# Side-chain replacements in a minibinder against a Bacillus phage-related protein

The target was a phage-related protein from Bacillus, possibly a single domain of it: MKTDIAFGDLVAVDGYPDRIFFVDARRDVKETDDTGVSTYVEFDLTDAIHGEWILADANDIRLVCRSQFVDEYLDGVDYENYPEPEGTAFHWAEYLPKLPYADTVAKLSEGIKKAWDDMAKKKTEKIDELLDELNDYKRLEAMYGDEEYKAKQVEAKAKLKREVER

The starting design was a 69-residue minibinder: RRIVPFEDGMASFSPEERFQILQVLALRRILRRRRRDSHDPDERRFFKRALQIARYTLRELLDDARRRR

Structure prediction before any mutation:
């Protein structure tokens, strides 16, 4: 159990009751000295709600949730009763300005900016595809008069409205 | 070896390293809150991806800082 805790998992930490932490890094450490070799596992952890960072070894943590289930777990957290952090991590988080959505992307690594741009591009491409589909059915209706082409236009318009309003 | 609290851990980093780490931590908090509050599935997916990238960024910052010690 403890030895299989990995990046992205949620854990609980001794001495931090009712708090949950992301595993941000795991280090399998091997130390060699005059008396021999010892091994241990060390974790960088970040409070999932407040962002407080701590370091802990495997003996001080226990698994709460595997990474693939974290979203569902966090949707169920009672944020109003979640313990408040002590110390500077909370102060620094409150001092940073709240940023609009696009400005938030600009403050992150280039990878996050690319992901944002890719999502916007996919939306534009989907809108273009729906417009082409709509125009194709309009032409087919004009040529053949078939009621099926009118129904396809209605469906395409509904999809287009949903995509534009996203 | 036991738990290293935030204040003790951050004291071991240079001021520049500390600032970079705090920026990523603050941004993760903002992204988490925005994802929690969003009801648009595509927006939630974007925030999930952004949070994942921010976790990798934090890991690299922490690993780099420790290599310099």
């Amino acid at each position: 159990m403890k030895t299989d805790i990995a990046f992205g998992d949620l854990v609980a930490v001794d001495g931090y009751p009712d708090r949950i932490f992301f595993v941000d890094a795991r280090r399998d450490v091997k130390e060699t000295d005059d008396t021999g070799v010892s091994t241990y596992v060390e974790f960088d952890l970040t409070d999932a709600i407040h962002g407080e960072w701590i370091l802990a070894d495997a003996n001080d943590i226990r698994l709460v949730c595997r990474s693939q289930f974290v979203d569902e777990y966090l949707d169920g957290v009672d944020y109003e009763n979640y313990p408040e952090p002590e110390g500077t991590a909370f102060h620094w988080a409150e001092y940073l300005p709240k940023l609009p959505y696009a400005d938030t992307v600009a403050k992150l690594s280039e990878g996050i900016k690319k992901a944002w741009d890719d999502m916007a591009k996919k939306k534009t491409e989907k809108i273009d595809e729906l417009l082409d589909e709509l125009n194709d059915y309009k032409r087919l209706e004009a040529m053949y008069g078939d009621e099926e082409y009118k129904a396809k236009q209605v469906e395409a318009k509904a999809k287009l409205k949903r995509e534009v309003e996203r | 070896r036991r738990i290293v609290p935030f204040e003790d851990g951050m004291a071991s980093f240079s001021p520049e390293e500390r600032f970079q780490i705090l920026q990523v931590l603050a941004l993760r908090r903002i992204l988490r809150r925005r994802r929690r509050d969003s009801h648009d599935p595509d927006e939630r997916r974007f925030f999930k991806r952004a949070l994942q990238i921010a976790r990798y960024t934090l890991r690299e910052l922490l690993d780099d800082a420790r290599r310099r010690r």

The binder had a short N-terminal strand and three helices. Its strand hydrogen-bonded to the backbone of target Leu55, next to a patch around target Trp53. Its second and third helices met both hydrophobic target residues, including Trp92, Leu108 and Met119, and acidic ones, including Asp24, Asp71 and Asp75. Every structure and binding outcome described here was computed, not measured.

## I53V

When I53V was introduced into the starting design, predicted binding was essentially unchanged. In the binder's third helix, Ile53 had only grazed target Ile112 and Ala115, while the shorter valine packed against Ile112. Either branched hydrophobic side chain appeared to suit this nonpolar surface, and the starting design remained the running best.

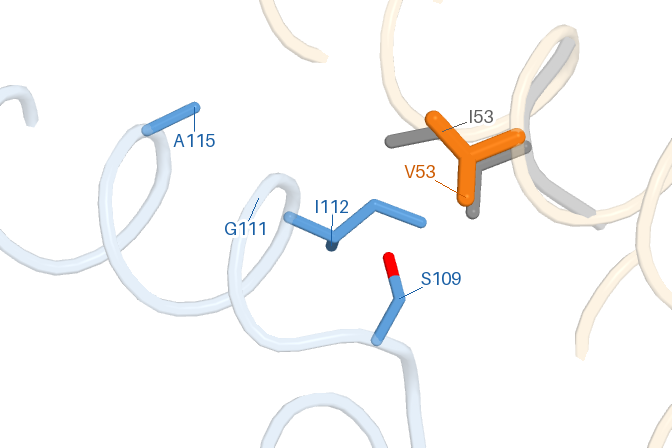
I53V near target Ile112 and Ala115, with the old side chain in gray, the new one in orange and target residues in blue. Each close-up shows one of several predicted models, with close polar atoms joined by dashes; only those that persist from model to model count as bonds in the text.

## A26G

The predicted effect of A26G was neutral. Ala26, in the binder's second helix, had brushed target Leu96, and glycine made similarly faint contact with target Phe90 and Trp92. The methyl group probably contributed little in this design, and the replacement was not kept.

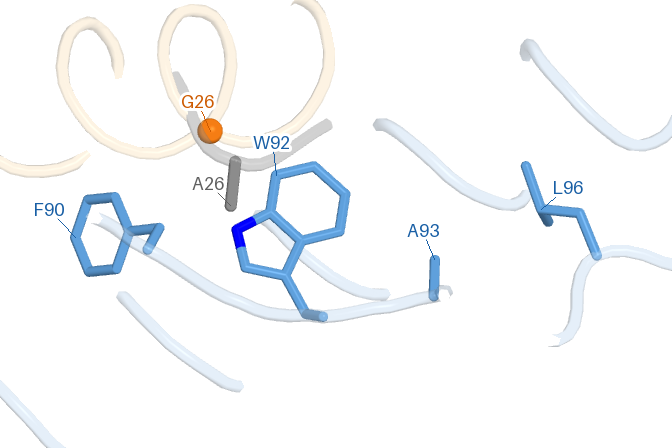
A26G with target Phe90, Trp92, Ala93 and Leu96.

## I53F

The I53F variant matched the running best in modelled binding strength. The ring reached target Leu108, in place of isoleucine's light contacts with Ile112 and Ala115. Binder Phe19 gained packing on target Pro100, but binder Phe6 and Arg35 lost contacts. With neither a smaller nor a larger hydrophobic residue making a difference, position 53 looked tolerant, and isoleucine stayed.

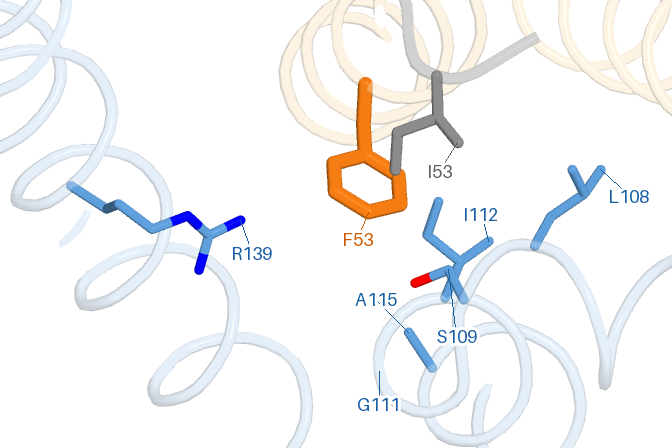
I53F with target Leu108, Ile112 and Ala115.

## F6E

F6E pushed predicted binding downward. Phe6, in the binder's first helix, had packed against target Glu52, Trp53 and Ala89 and formed a backbone hydrogen bond with Trp53. The variant could not be placed reliably on the target and was dropped. Losing the ring was a likely cause, perhaps compounded by a negative charge near target Glu52.

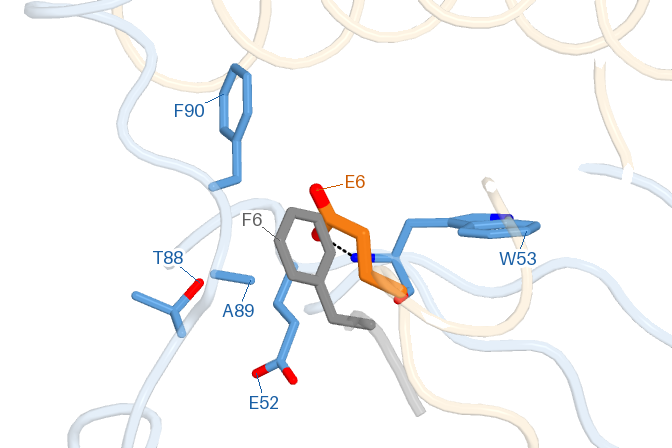
F6E with target Glu52, Trp53 and Ala89.

## L62V

With L62V in place, predicted binding improved. Leu62, in the binder's third helix, had packed on target Asp44 and Trp53, whereas valine only skimmed Asp44. The gains lay elsewhere: binder Leu25 packed on target Trp53, Arg28 hydrogen-bonded to target Thr46, and Ala50 met target Ile112, although Phe6 lost its backbone hydrogen bond. The smaller side chain may have let the helices settle more closely on the target. This design became the running best.

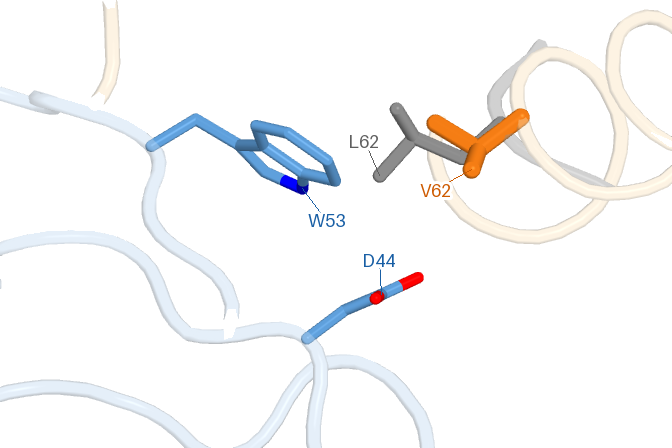
L62V with target Asp44 and Trp53.

## D42L

D42L had a neutral effect on computed binding. Asp42, in the binder's third helix, had lain at the fringe of target Met119 and Lys122. Leucine packed on Met119, a reasonable hydrophobic pairing, and binder Phe19 gained contact with target Leu99, while binder Arg32 lost target Ala48. These changes may have offset each other, and aspartate was retained.

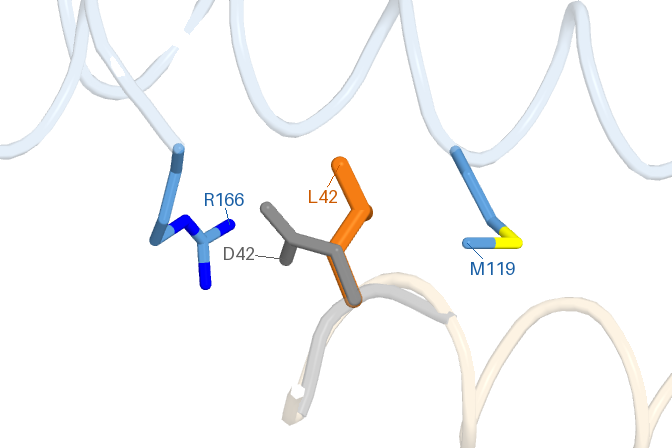
D42L with target Met119 and Arg166, shown with the two designs superimposed.

## R44V

The R44V variant lost a great deal of predicted strength against the running best. Arg44, in the binder's third helix, had formed a salt bridge with target Asp75, which a short, uncharged valine cannot do. No dependable binding arrangement emerged, suggesting that this charge pair helped to position the binder. Arginine stayed.

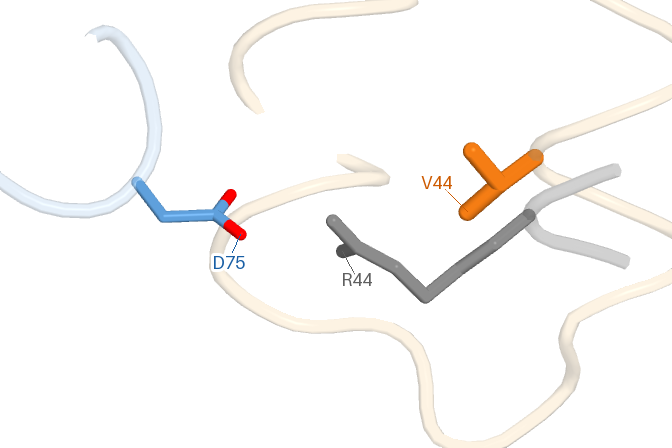
R44V with target Asp75, shown with the two designs superimposed.

## F6V

F6V sent predicted binding sharply downward. In the running best, binder Phe6 rested on target Trp53 and Ala89; with valine, the binder's position became uncertain. Because both a charged and a small hydrophobic replacement had now fared poorly, the position appeared to need the broad surface of the ring, beyond hydrophobicity alone. Phenylalanine was kept.

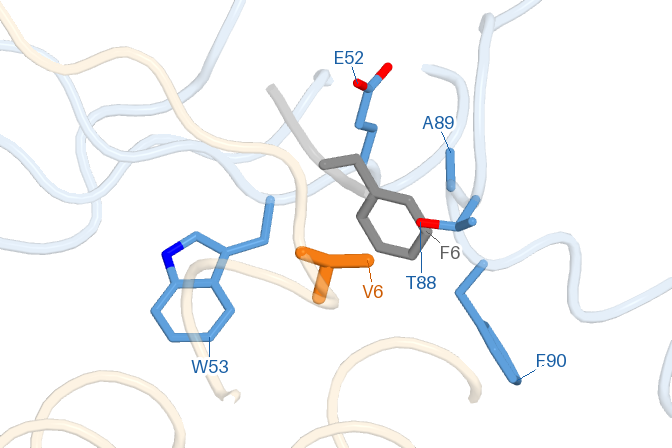
F6V with target Trp53, Ala89 and Phe90.

## L25R

When L25R was introduced, modelled binding was greatly weakened. Leu25, in the binder's second helix, had packed against target Trp53, and the arginine variant yielded no trustworthy complex. A long, charged side chain was probably hard to accommodate where compact leucine had fitted. The replacement was discarded.

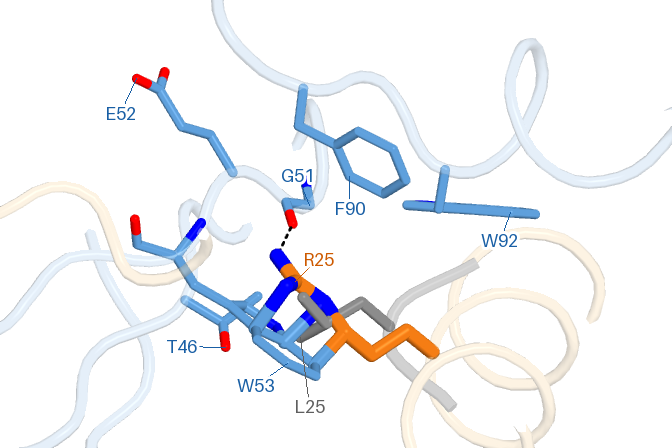
L25R with target Trp53, Phe90 and Trp92.

## R1G

The effect of R1G was favorable for predicted binding. At the binder's N-terminus, Arg1 had made only slight contact with target Asp57, and glycine lay loosely by Asp57 and Asp60. Its neighbor, binder Arg2, gained a backbone hydrogen bond to Asp57. A more flexible terminus may have let the strand lie better against the target. R1G joined L62V in the running best.

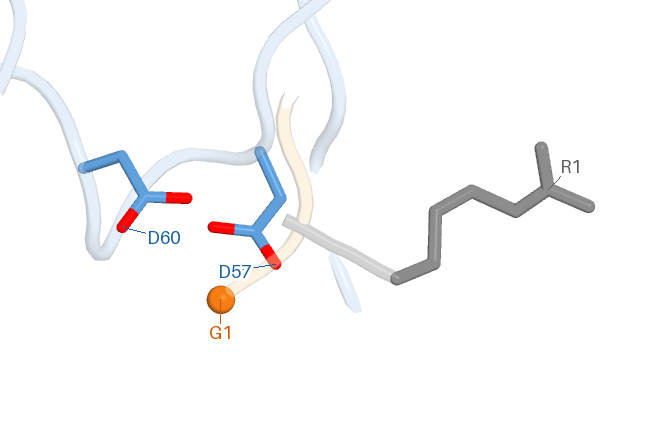
R1G with target Asp57 and Asp60, shown with the two designs superimposed.

## R28M

The R28M variant was predicted to bind far more weakly than the running best. Arg28, in the binder's second helix, had formed a salt bridge with target Asp24 and both hydrogen-bonded to and packed on target Thr46. Methionine kept only a glancing contact with Thr46. Binder Arg55 also lost its packing on target Phe7, and binder Asp63 came close to the like-charged target Asp44. The site evidently called for arginine's charge and hydrogen-bond donors, so arginine remained.

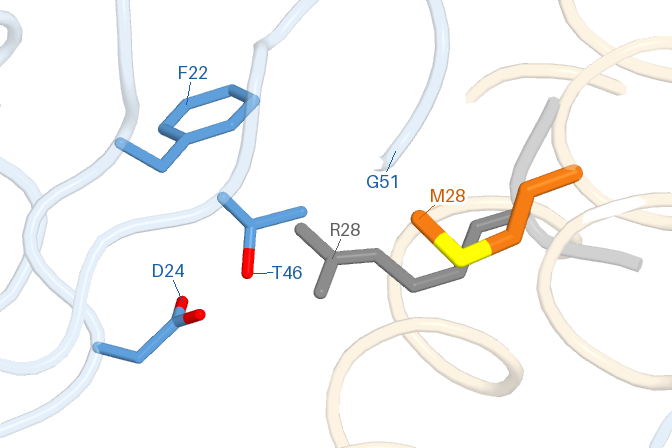
R28M with target Phe22, Asp24 and Thr46.

## I3M

I3M lowered predicted binding steeply. Ile3, in the binder's strand, had packed against target Asp60, and with methionine no convincing placement was found. That contact alone hardly explained so large a loss. Beta-branched residues favor strands, so isoleucine may have been steadying the backbone beside the target's own strand. The replacement was not adopted.

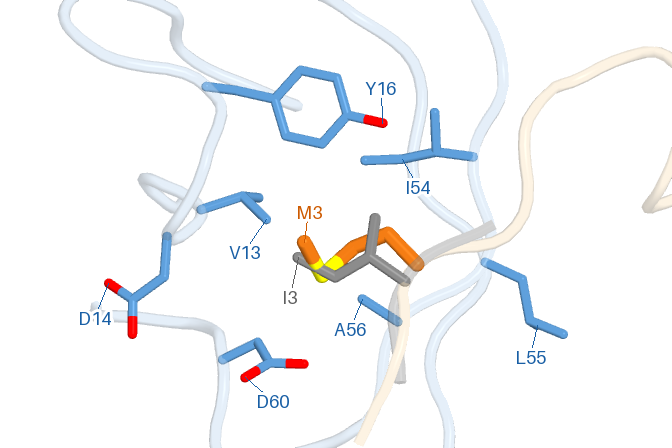
I3M with target Val13, Tyr16, Leu55 and Asp60.

## L58F

Introducing L58F weakened predicted binding. Leu58, in the binder's third helix, had lightly touched target Asp24, Thr46 and Trp53. Phenylalanine packed on Asp24 and Trp53, and binder Phe6, Phe19 and Val62 also gained contacts, so the loss was not obvious from the packing. One possibility was that the ring crowded target Asp24, the partner of binder Arg28. Leucine stayed.

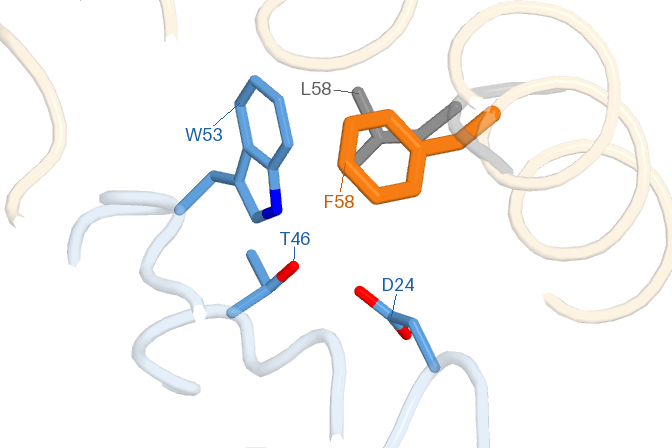
L58F with target Asp24, Thr46 and Trp53.

## R36H

R36H had a strongly favorable effect on predicted binding. At this position in the binder's second helix, arginine and histidine both packed on target Tyr79. The difference showed nearby, where binder Arg32 gained packing on target Ile49 and Tyr79, and binder Arg35 formed a salt bridge with target Asp75. The compact ring may have suited the tyrosine while easing crowding and repulsion among the binder's arginines. R36H was carried forward with R1G and L62V.

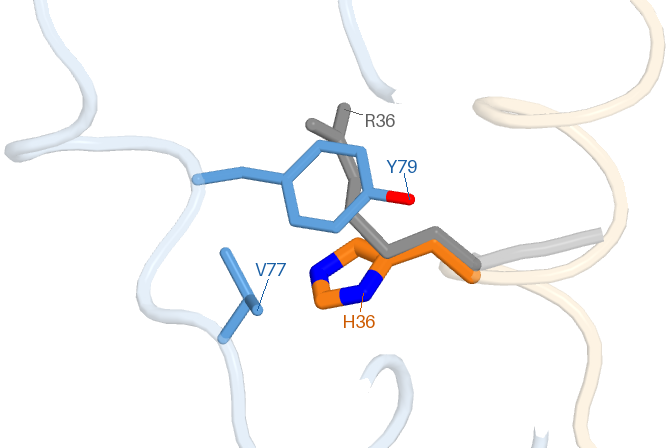
R36H with target Val77 and Tyr79.

## F13W

The F13W variant lost predicted strength against the running best. Phe13, in a binder loop, had packed on target Trp53, but tryptophan found no consistent contact. Binder Arg2 lost its hydrogen bond to target Asp57, and binder Phe6 gave up packing on target Glu52 and Ala89 while regaining its backbone hydrogen bond. The larger ring probably fitted less well beside Trp53, and it was not retained.

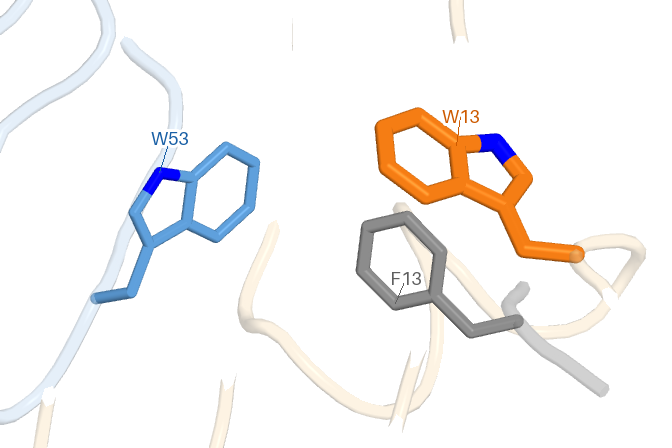
F13W with target Trp53.

## I30D

I30D left predicted binding about where it was. Ile30, in the binder's second helix, had packed on target Tyr101, and aspartate made no lasting contact. Among other shifts, binder Phe47 gained packing on target Trp116, while binder Phe13 lost target Trp53. The tyrosine contact appeared dispensable, but with no gain, isoleucine stayed.

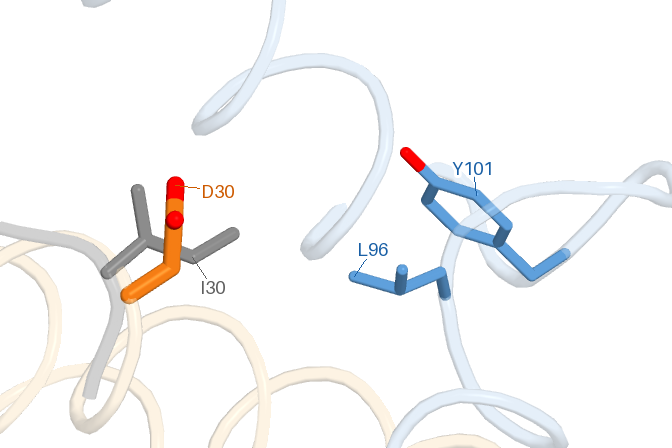
I30D with target Leu96 and Tyr101.

## G9A

When G9A was introduced, computed binding was essentially unchanged. Gly9, in the binder's first helix, had lain just within reach of target Trp53, and alanine's methyl group packed against it. Binder Phe13 lost its own contact with that ring, and other contacts shifted in both directions. The replacement seemed to redistribute packing without adding to it, and it was set aside.

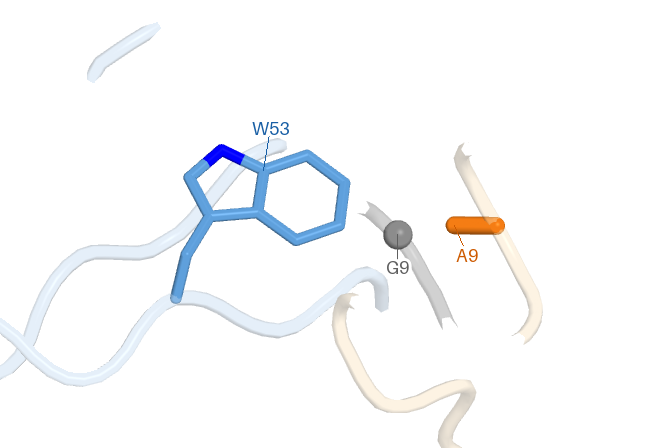
G9A with target Trp53.

## L25F

The effect of L25F was strongly unfavorable for predicted binding. Phenylalanine kept binder Leu25's contact with target Trp53 and added target Gly51, while binder Phe6 and Phe13 lost packing. Similar shifts had accompanied the neutral G9A, so they did not account for the result. Since arginine had also been costly here, the space probably could not take a side chain much larger than leucine. The running best stood.

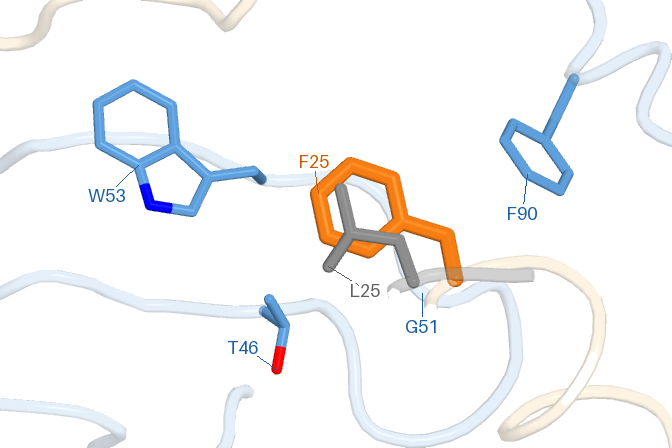
L25F with target Thr46, Gly51, Trp53 and Phe90.

## The final design

The best design overall carried R1G, R36H and L62V. It was predicted to bind far better than the starting design, with a confidently modelled interface.

Its sequence was: GRIVPFEDGMASFSPEERFQILQVLALRRILRRRRHDSHDPDERRFFKRALQIARYTLRELVDDARRRR

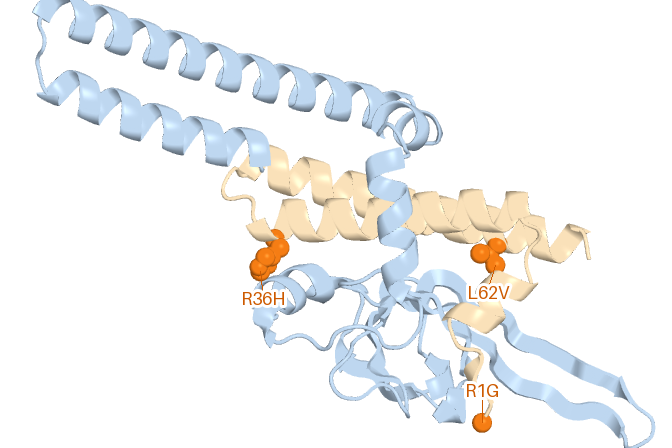
The whole final complex, with the target in pale blue, the binder in pale orange and side chains that differ from the start as orange spheres.

## What the target wants from a binder

The predictions favored closely fitted hydrophobic side chains around target Trp53: phenylalanine at binder positions 6 and 13, leucine at 25 and 58, and the smaller valine at 62. Enlarging residue 13, 25 or 58 was unfavorable, even where it added contacts, as was removing the ring at 6. Along the strand that met target Leu55 and Asp57, they favored isoleucine at binder position 3 and glycine at the terminus.

The acidic patches were best served by arginine at binder position 28, facing target Asp24 and Thr46, and at 44, facing target Asp75. Hydrophobic replacements at either position carried large predicted losses. Arginine was not preferred everywhere, however: beside target Tyr79, histidine at binder position 36 gave the largest predicted gain.

Binder positions 9, 26, 30, 42 and 53 tolerated the replacements tried without benefiting from them. Overall, the predictions favored preserving the strand and the salt bridges at binder positions 28 and 44, and avoiding extra bulk around target Trp53.